The target is a bacterial KTSC domain-containing protein.

Target sequence: MSDTYIIEVSSQAAGIVVRDPGGYRFFAASHRFNPMEGQLFRNAREAERAAFQFAQGIQAVVTP

Starting binder sequence: MSKKERRNTERLVKVLKELIENVKENKKTAKKALKLAKANKEEMDPKEYKAYVKYLKAYIKKMKRSIKIRKKFLKDTEALLQ

Backbone model:
């Protein structure tokens, strides 16, 4: 229960992270974030930072 | 439970539903890719065909398991709101 965190980017759900033996594992809530599926992070804060950076990379590529 | 805890739980329910729908769509896409590969079998290198089909079948199986696990978590989470 306390081992699951919602990861948001710009007030939108990117996914969740769930505690497993290797750390916090990311599960994508939308197709946009599928490339992050299964990645391990030390904690929810690191996952949130990675999701934010990932979203900025996608937005930069799509703009213009 | 507190008002804050209830709001957080309701938010998790919403996100879990979105996550489950995403996994279902990924599974559907992989099933379509599998059908296409089988239809084009004779145009593919036999070794590459075999590896690709094996990969797709394994991926679909992983998505099925993920849906089951996430649906159970969703039900348990929804039970907290009763």
């Amino acid at each position: 229960m306390s081992d699951t965190y919602i990861i948001e980017v710009s007030s939108q759900a990117a996914g969740i992270v769930v505690r497993d033996p290797g750390g916090y594992r990311f599960f994508a809530a939308s197709h946009r974030f599928n490339p992050m599926e299964g990645q391990l992070f030390r904690n929810a804060r690191e996952a949130e930072r990675a999701a934010f950076q990932f979203a900025q990379g996608i937005q930069a590529v799509v703009t213009p | 439970m507190s008002k804050k805890e209830r709001r957080n739980t309701e938010r998790l329910v919403k996100v879990l539903k979105e996550l489950i729908e995403n996994v279902k769509e990924n599974k559907k896409t992989a099933k379509k890719a599998l059908k296409l590969a089988k239809a084009n079998k004779e145009e593919m290198d036999p070794k590459e065909y075999k590896a690709y089909v094996k990969y797709l079948k394994a991926y679909i199986k992983k998505m099925k398991r993920s849906i089951k696990i996430r649906k159970k978590f969703l039900k348990d989470t929804e039970a907290l709101l009763q």

All structures and binding effects described here are computed predictions, and none has been measured.

## Mutant 1

Making T9A and N26R in the binder's first helix is predicted to be advantageous. Position 9 has no lasting contact with the target either way. Binder N26 hydrogen-bonds to target N34, whereas the longer, positively charged R26 rests against N34 and reaches target E37 to form a salt bridge. That charge pairing is the likely source of the gain, though the replacements are not tested separately. Both are carried forward in the running best.

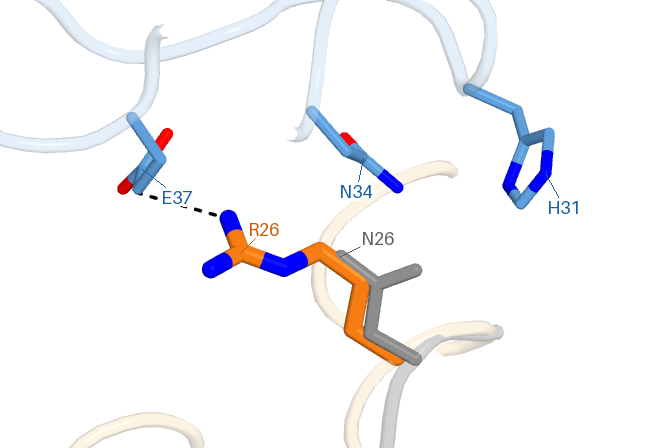
N26R beside target H31, N34 and E37, with the old side chain in gray, the new one in orange and target residues in blue. Here and below, any dashes link polar atoms that lie close in one sampled model; the text goes by what most predictions agree on, which may be fewer bonds.

## Mutant 2

L12F with N22W, both in the first helix, is predicted to be severely damaging. In the running best, binder L12 lies against target I6. Binder N22 nestles against target A29 and S30, hydrogen-bonding to the backbone of A28 and H31 and to N34. The mutant cannot be placed reliably on the target, so its contacts are unknown. Tryptophan probably fits poorly in a site suited to a small amide, but F12 may also contribute.

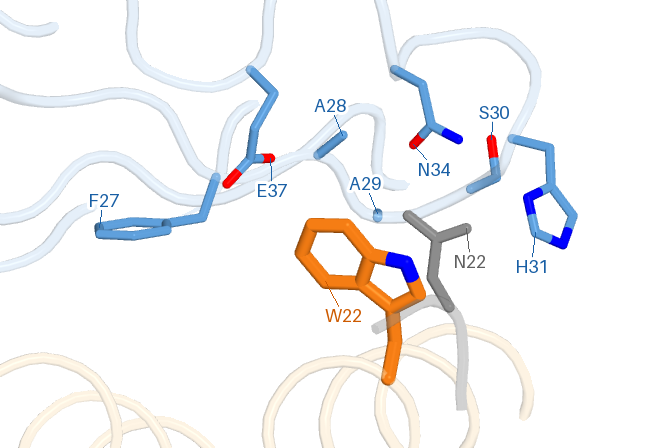
N22W among target residues F27 to H31, N34 and E37.

## Mutant 3

The first-helix pair E18Q and N22D is predicted to be highly damaging. Binder E18 only grazes target A13 and A29, so suspicion falls on position 22. Aspartate has nearly the shape of asparagine, but it cannot donate hydrogen bonds to backbone carbonyls, and its charge is costly to bury. No dependable complex emerges to check this explanation.

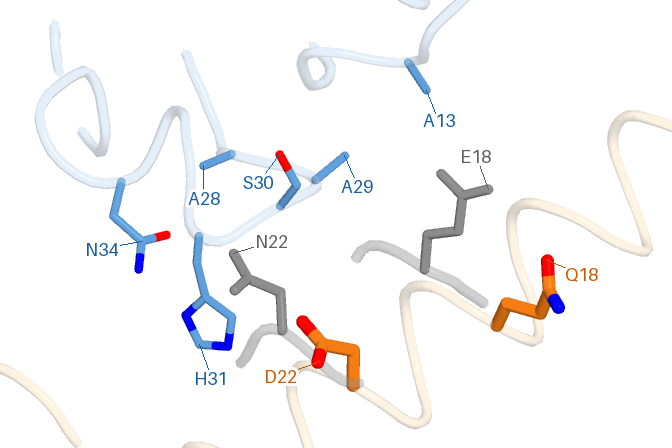
N22D and E18Q with target A13, A28 to H31 and N34.

## Mutant 4

Combining L19N and R26K in the first helix is predicted to be very damaging. Binder L19 normally covers target I16, F27, A28 and A29, a largely nonpolar patch that would offer asparagine little in return for shedding water. Lysine keeps the charge of binder R26 but has less reach. The binding arrangement becomes uncertain, and neither replacement can be singled out.

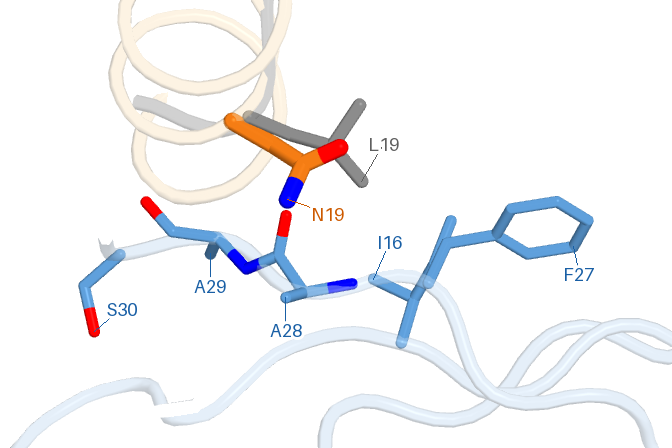
L19N near target I16 and F27 to S30, with the mutant overlaid on the earlier design's pose.

## Mutant 5

R11W and L19I, again in the first helix, are predicted to be damaging together. Binder W11 still touches target I6 and lies against E8, but loses the salt bridge R11 makes with E8. Binder I19, branched close to the backbone, keeps target I16 and A29 while losing F27 and A28. Binder L12 picks up target T4, which apparently does not compensate.

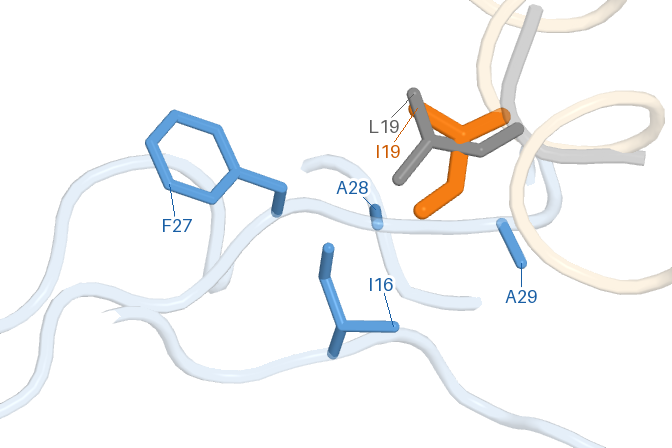
L19I with target I16, F27, A28 and A29.

## Mutant 6

The prediction for R26N with A30G, both in the first helix, is damaging. Returning to asparagine restores the hydrogen bond to target N34 but gives up the salt bridge with E37, supporting the reading of mutant 1. Binder position 30 makes no stable target contact, although glycine could add a cost by loosening the helix.

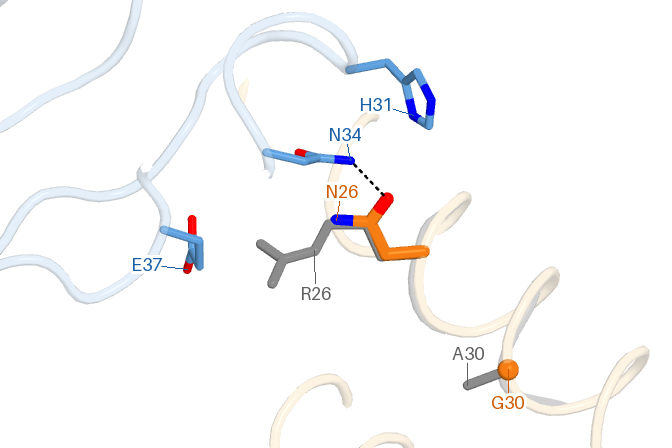
R26N and A30G, shown with target H31, N34 and E37.

## Mutant 7

N22D in the first helix, paired with F73M in the second, is predicted to be severely damaging. The running best sets binder F73 against target T4, while the mutant has no trustworthy placement. Losing the aromatic ring may matter, but the resemblance to mutant 3 points toward the shared D22.

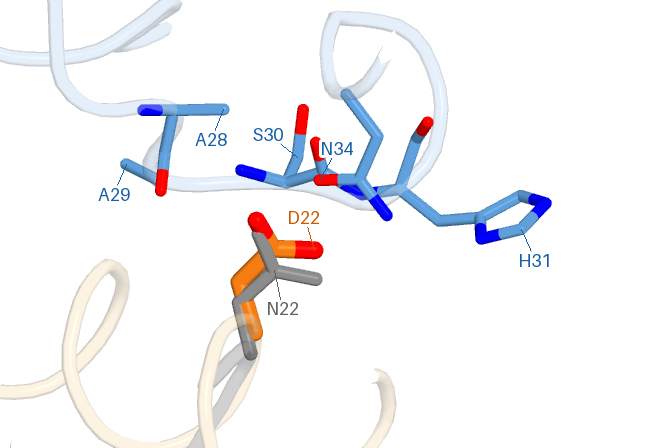
N22D near target A28 to H31 and N34, with the mutant superimposed on the earlier design's pose.

## Mutant 8

On its own, K32I in the first helix is predicted to be damaging. Neither side chain makes lasting contact with the target, so the contacts do not explain this result. An effect on the binder's own helix is possible.

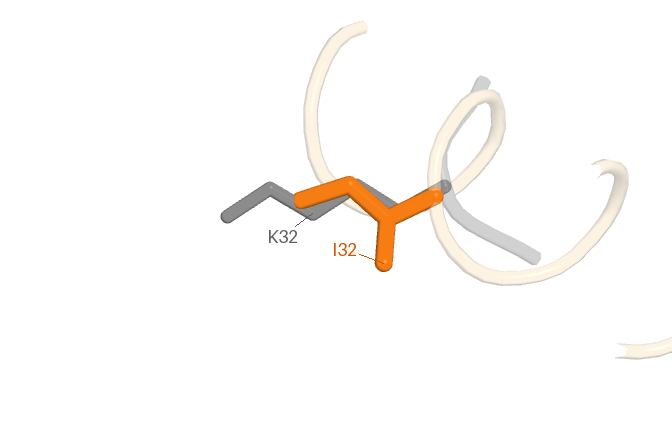
K32I, with no target residue close enough to be drawn.

## Mutant 9

N8F in the first helix and S66Q in the second are jointly predicted to be advantageous. Neither original residue engages the target steadily. Binder F8 now lies against target M1 and I6, nonpolar partners well suited to an aromatic ring, while binder Q66 just brushes target E37. Binder L19 loses contact with target F27. The added hydrophobic contact plausibly explains the gain, though Q66 may share the credit. Both replacements join the running best.

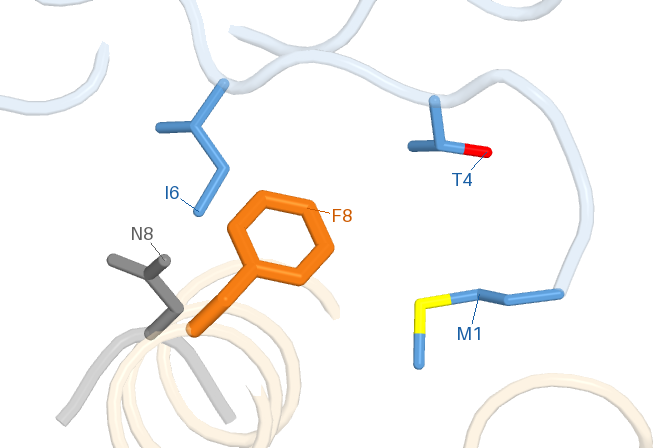
N8F beside target M1, T4 and I6.

## Mutant 10

Introducing N22Y and R26H into the first helix is predicted to be strongly damaging. In the running best, binder N22 now also hydrogen-bonds to the backbone of target S30, and a bulky tyrosine is unlikely to reproduce this network. Histidine, short and mostly neutral, is a poor substitute for arginine opposite target E37. These remain inferences because the modelled complex is unreliable.

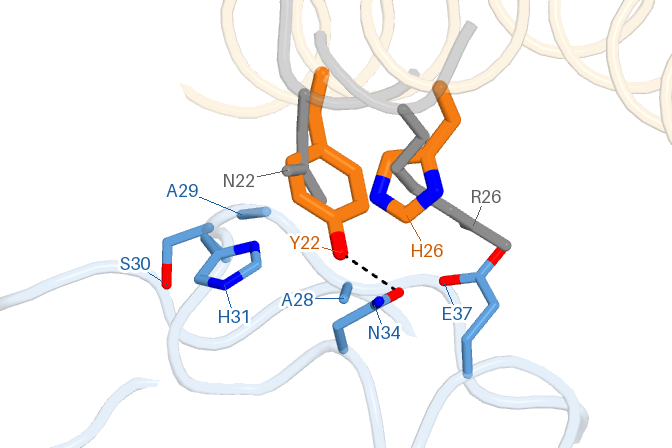
N22Y and R26H with target A28 to H31, N34 and E37.

## Mutant 11

The single first-helix replacement N22A is predicted to be severely damaging. Alanine adds neither bulk nor charge and favors helices, yet the binder no longer finds a convincing position on the target. This isolates the importance of N22, and suggests that its side-chain hydrogen bonds around the target's A29 to H31 loop anchor the interface.

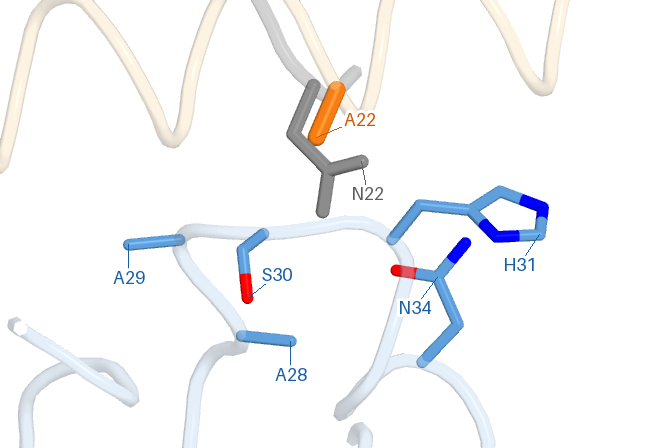
N22A facing target A28 to H31 and N34.

## Mutant 12

Together, L16E and L19M in the first helix are predicted to be very damaging. Binder position 16 skims target I16 before and after, but now brings a charge near that nonpolar residue. Binder M19 keeps target I16 and A29 and trades A28 for F27, while binder N22 loses its hydrogen bond to the target S30 backbone. Either the new charge or a shifted fit could be responsible.

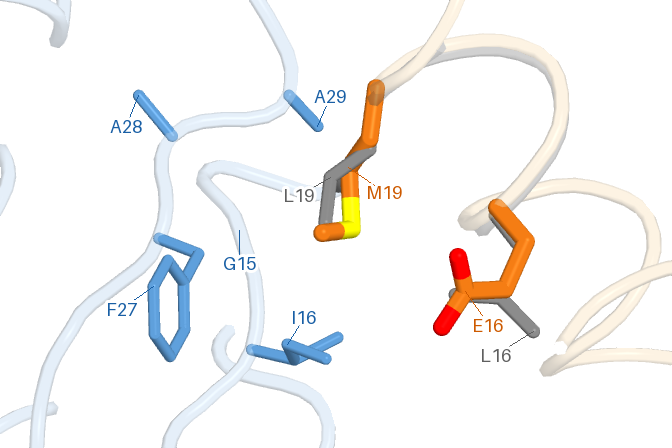
L19M and L16E with target G15, I16 and F27 to A29.

## Mutant 13

A strongly damaging effect is predicted for the first-helix replacements R11I and N22D. Isoleucine cannot supply binder R11's salt bridge with target E8, and aspartate again removes the amide at position 22. As in the earlier D22 mutants, no credible binding arrangement appears, so little can be learned about position 11.

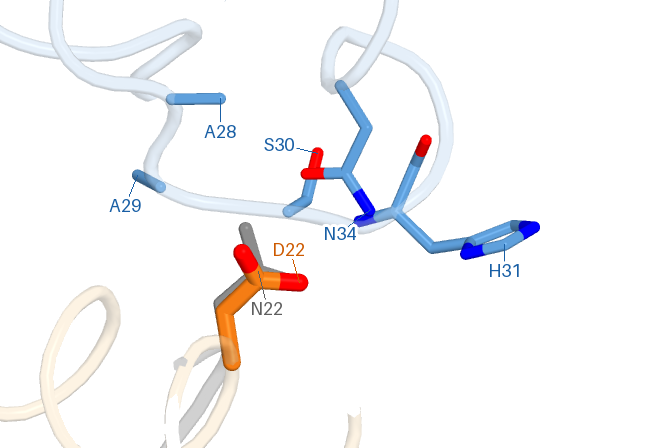
N22D by target A28 to H31 and N34, with the mutant overlaid on the earlier design's pose.

## Mutant 14

F8A with L12V, both in the first helix, is predicted to be highly damaging. Binder A8 loses target M1 and I6. Binder L12 spans target T4 and I6 in the running best, but V12 reaches only I6. Binder L19 and Q66 gain contact with target F27, while N22 loses its hydrogen bond to the target S30 backbone. The smaller side chains probably leave the surface around I6 poorly covered.

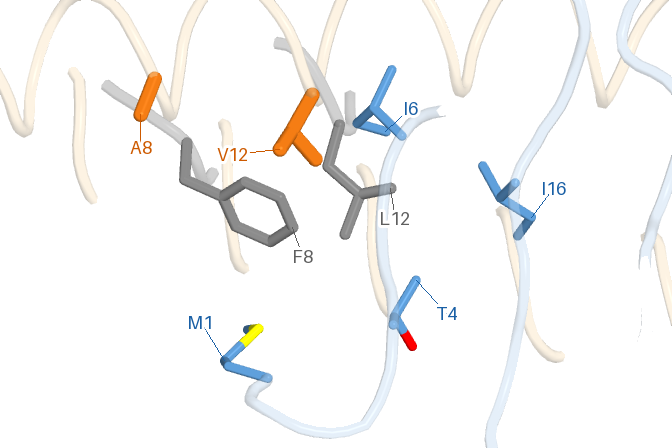
L12V and F8A with target M1, T4, I6 and I16.

## Mutant 15

Pairing L12Q and V15L in the first helix is predicted to be severely damaging. Glutamine brings a polar group to the position facing target T4 and I6. Binder V15 sits against target I6 and A13, where a longer leucine may crowd the strands. The mutant's placement is too uncertain to tell these possibilities apart.

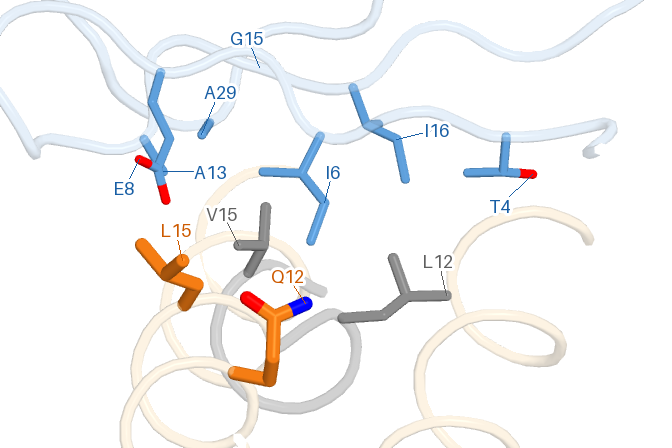
V15L and L12Q near target T4, I6, E8, A13, G15, I16 and A29.

## Mutant 16

E18M, alone in the first helix, is predicted to be advantageous. Where binder E18 only grazes target A13 and A29, M18 settles against both. A flexible, nonpolar side chain likely suits these alanine methyl groups better than a carboxylate does. M18 enters the running best.

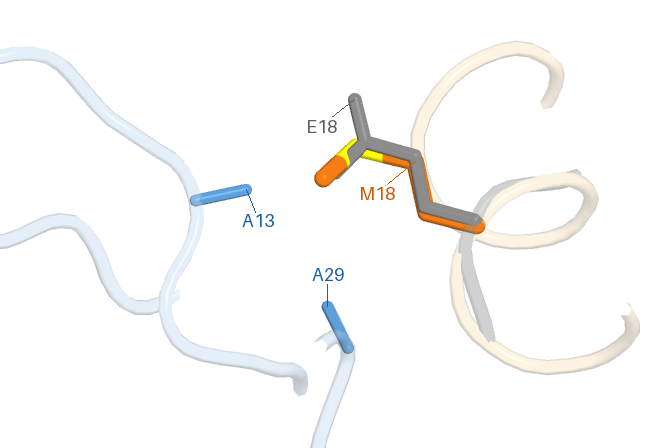
E18M beside target A13 and A29.

## Mutant 17

N22S in the first helix and R70D in the second are predicted to be very damaging in combination. Binder S22 retains the hydrogen bond to target N34 but none to the target backbone. Binder R70 lies against target F27 and forms a salt bridge with E37; D70 does neither and may repel E37. Binder L12 also loses target T4 and L19 loses A28, although Q66 gains F27. Both replacements remove interactions, so both may contribute.

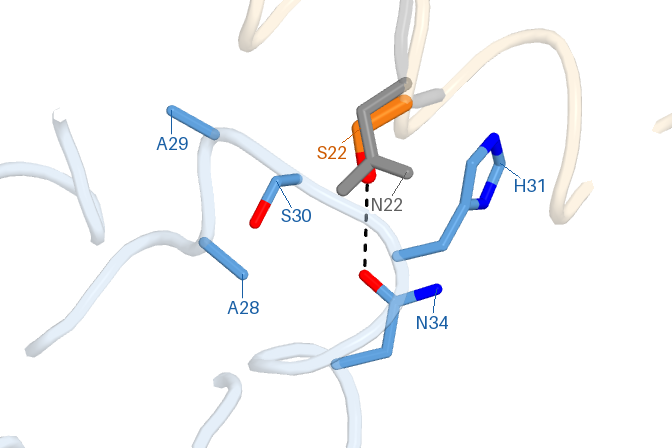
N22S with target A28 to H31 and N34.

## Mutant 18

For L12A with N22F in the first helix, the prediction is severely damaging. Binder L12 now contacts target M1, T4 and I6, a span alanine is unlikely to cover. Phenylalanine at position 22 has no side-chain hydrogen bonds to offer. Both losses are plausible, but the model gives no reliable complex to inspect.

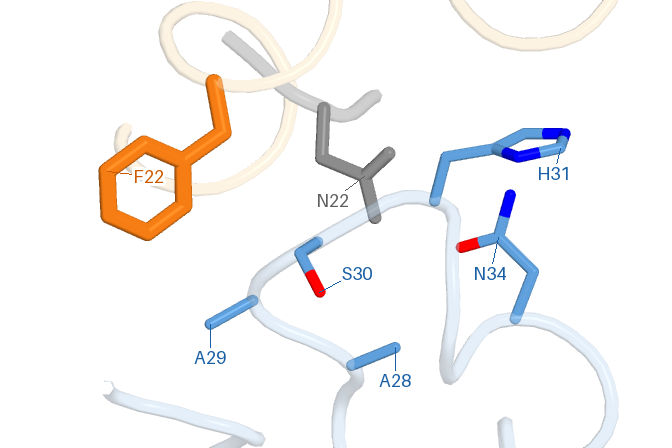
N22F among target A28 to H31 and N34.

## Mutant 19

The first-helix combination of M18I and R26N is predicted to be strongly damaging. Binder I18 keeps target A29 but loses A13, suggesting that reach matters as well as nonpolar character. Binder N26 again exchanges the salt bridge with target E37 for a hydrogen bond to N34. The penalty cannot be divided between them.

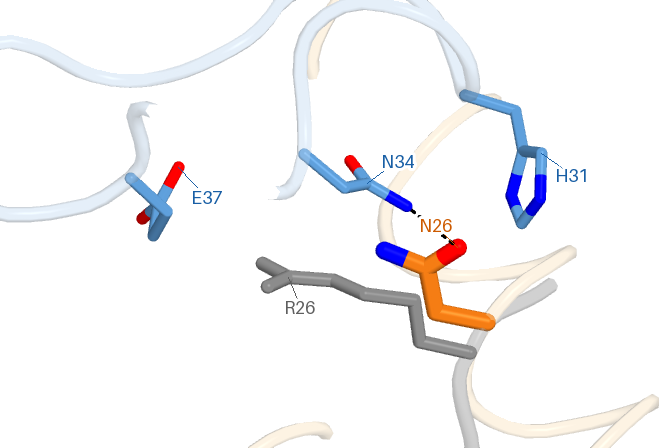
R26N beside target H31, N34 and E37.

## The resulting design

The best design overall is mutant 16, carrying N8F, T9A, E18M, N26R and S66Q. It is predicted to bind far better than the starting design, with a confidently modelled interface.

Final binder sequence: MSKKERRFAERLVKVLKMLIENVKERKKTAKKALKLAKANKEEMDPKEYKAYVKYLKAYIKKMKRQIKIRKKFLKDTEALLQ

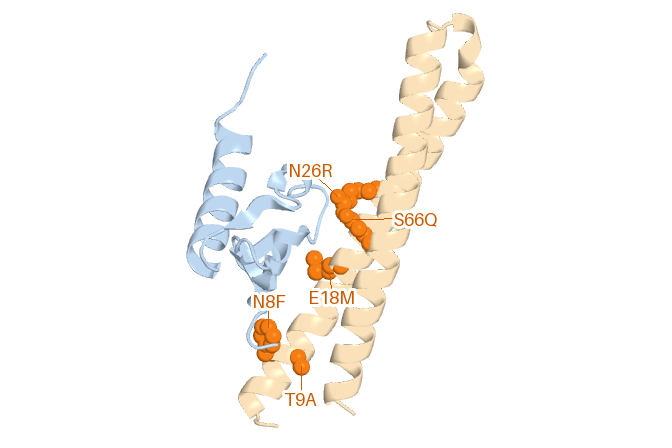
The whole final complex, with the target in pale blue, the binder in pale orange and side chains that differ from the start as orange spheres.

## What this target wants

The predictions favor a binder whose first helix lays nonpolar side chains across the target's strands and neighboring loops. Binder F8, L12 and V15 surround target I6, M18 reaches target A13 and A29, and L19 covers target I16, A28 and A29. In the second helix, F73 meets target T4.

The clearest predicted requirement is asparagine at binder position 22, hydrogen-bonded to target N34 and the backbone of A28, S30 and H31. Every mutant that replaces it fares far worse, whether the substitute is small, acidic or aromatic. Arginines are favored opposite the target's glutamates, with binder R11 at E8, and R26 and R70 at E37.

The predictions argue against removing those charges, shrinking the nonpolar side chains, making them polar, or using isoleucine at binder positions 18 and 19, though this evidence comes from paired replacements. Even positions away from the target deserve care, as K32I shows.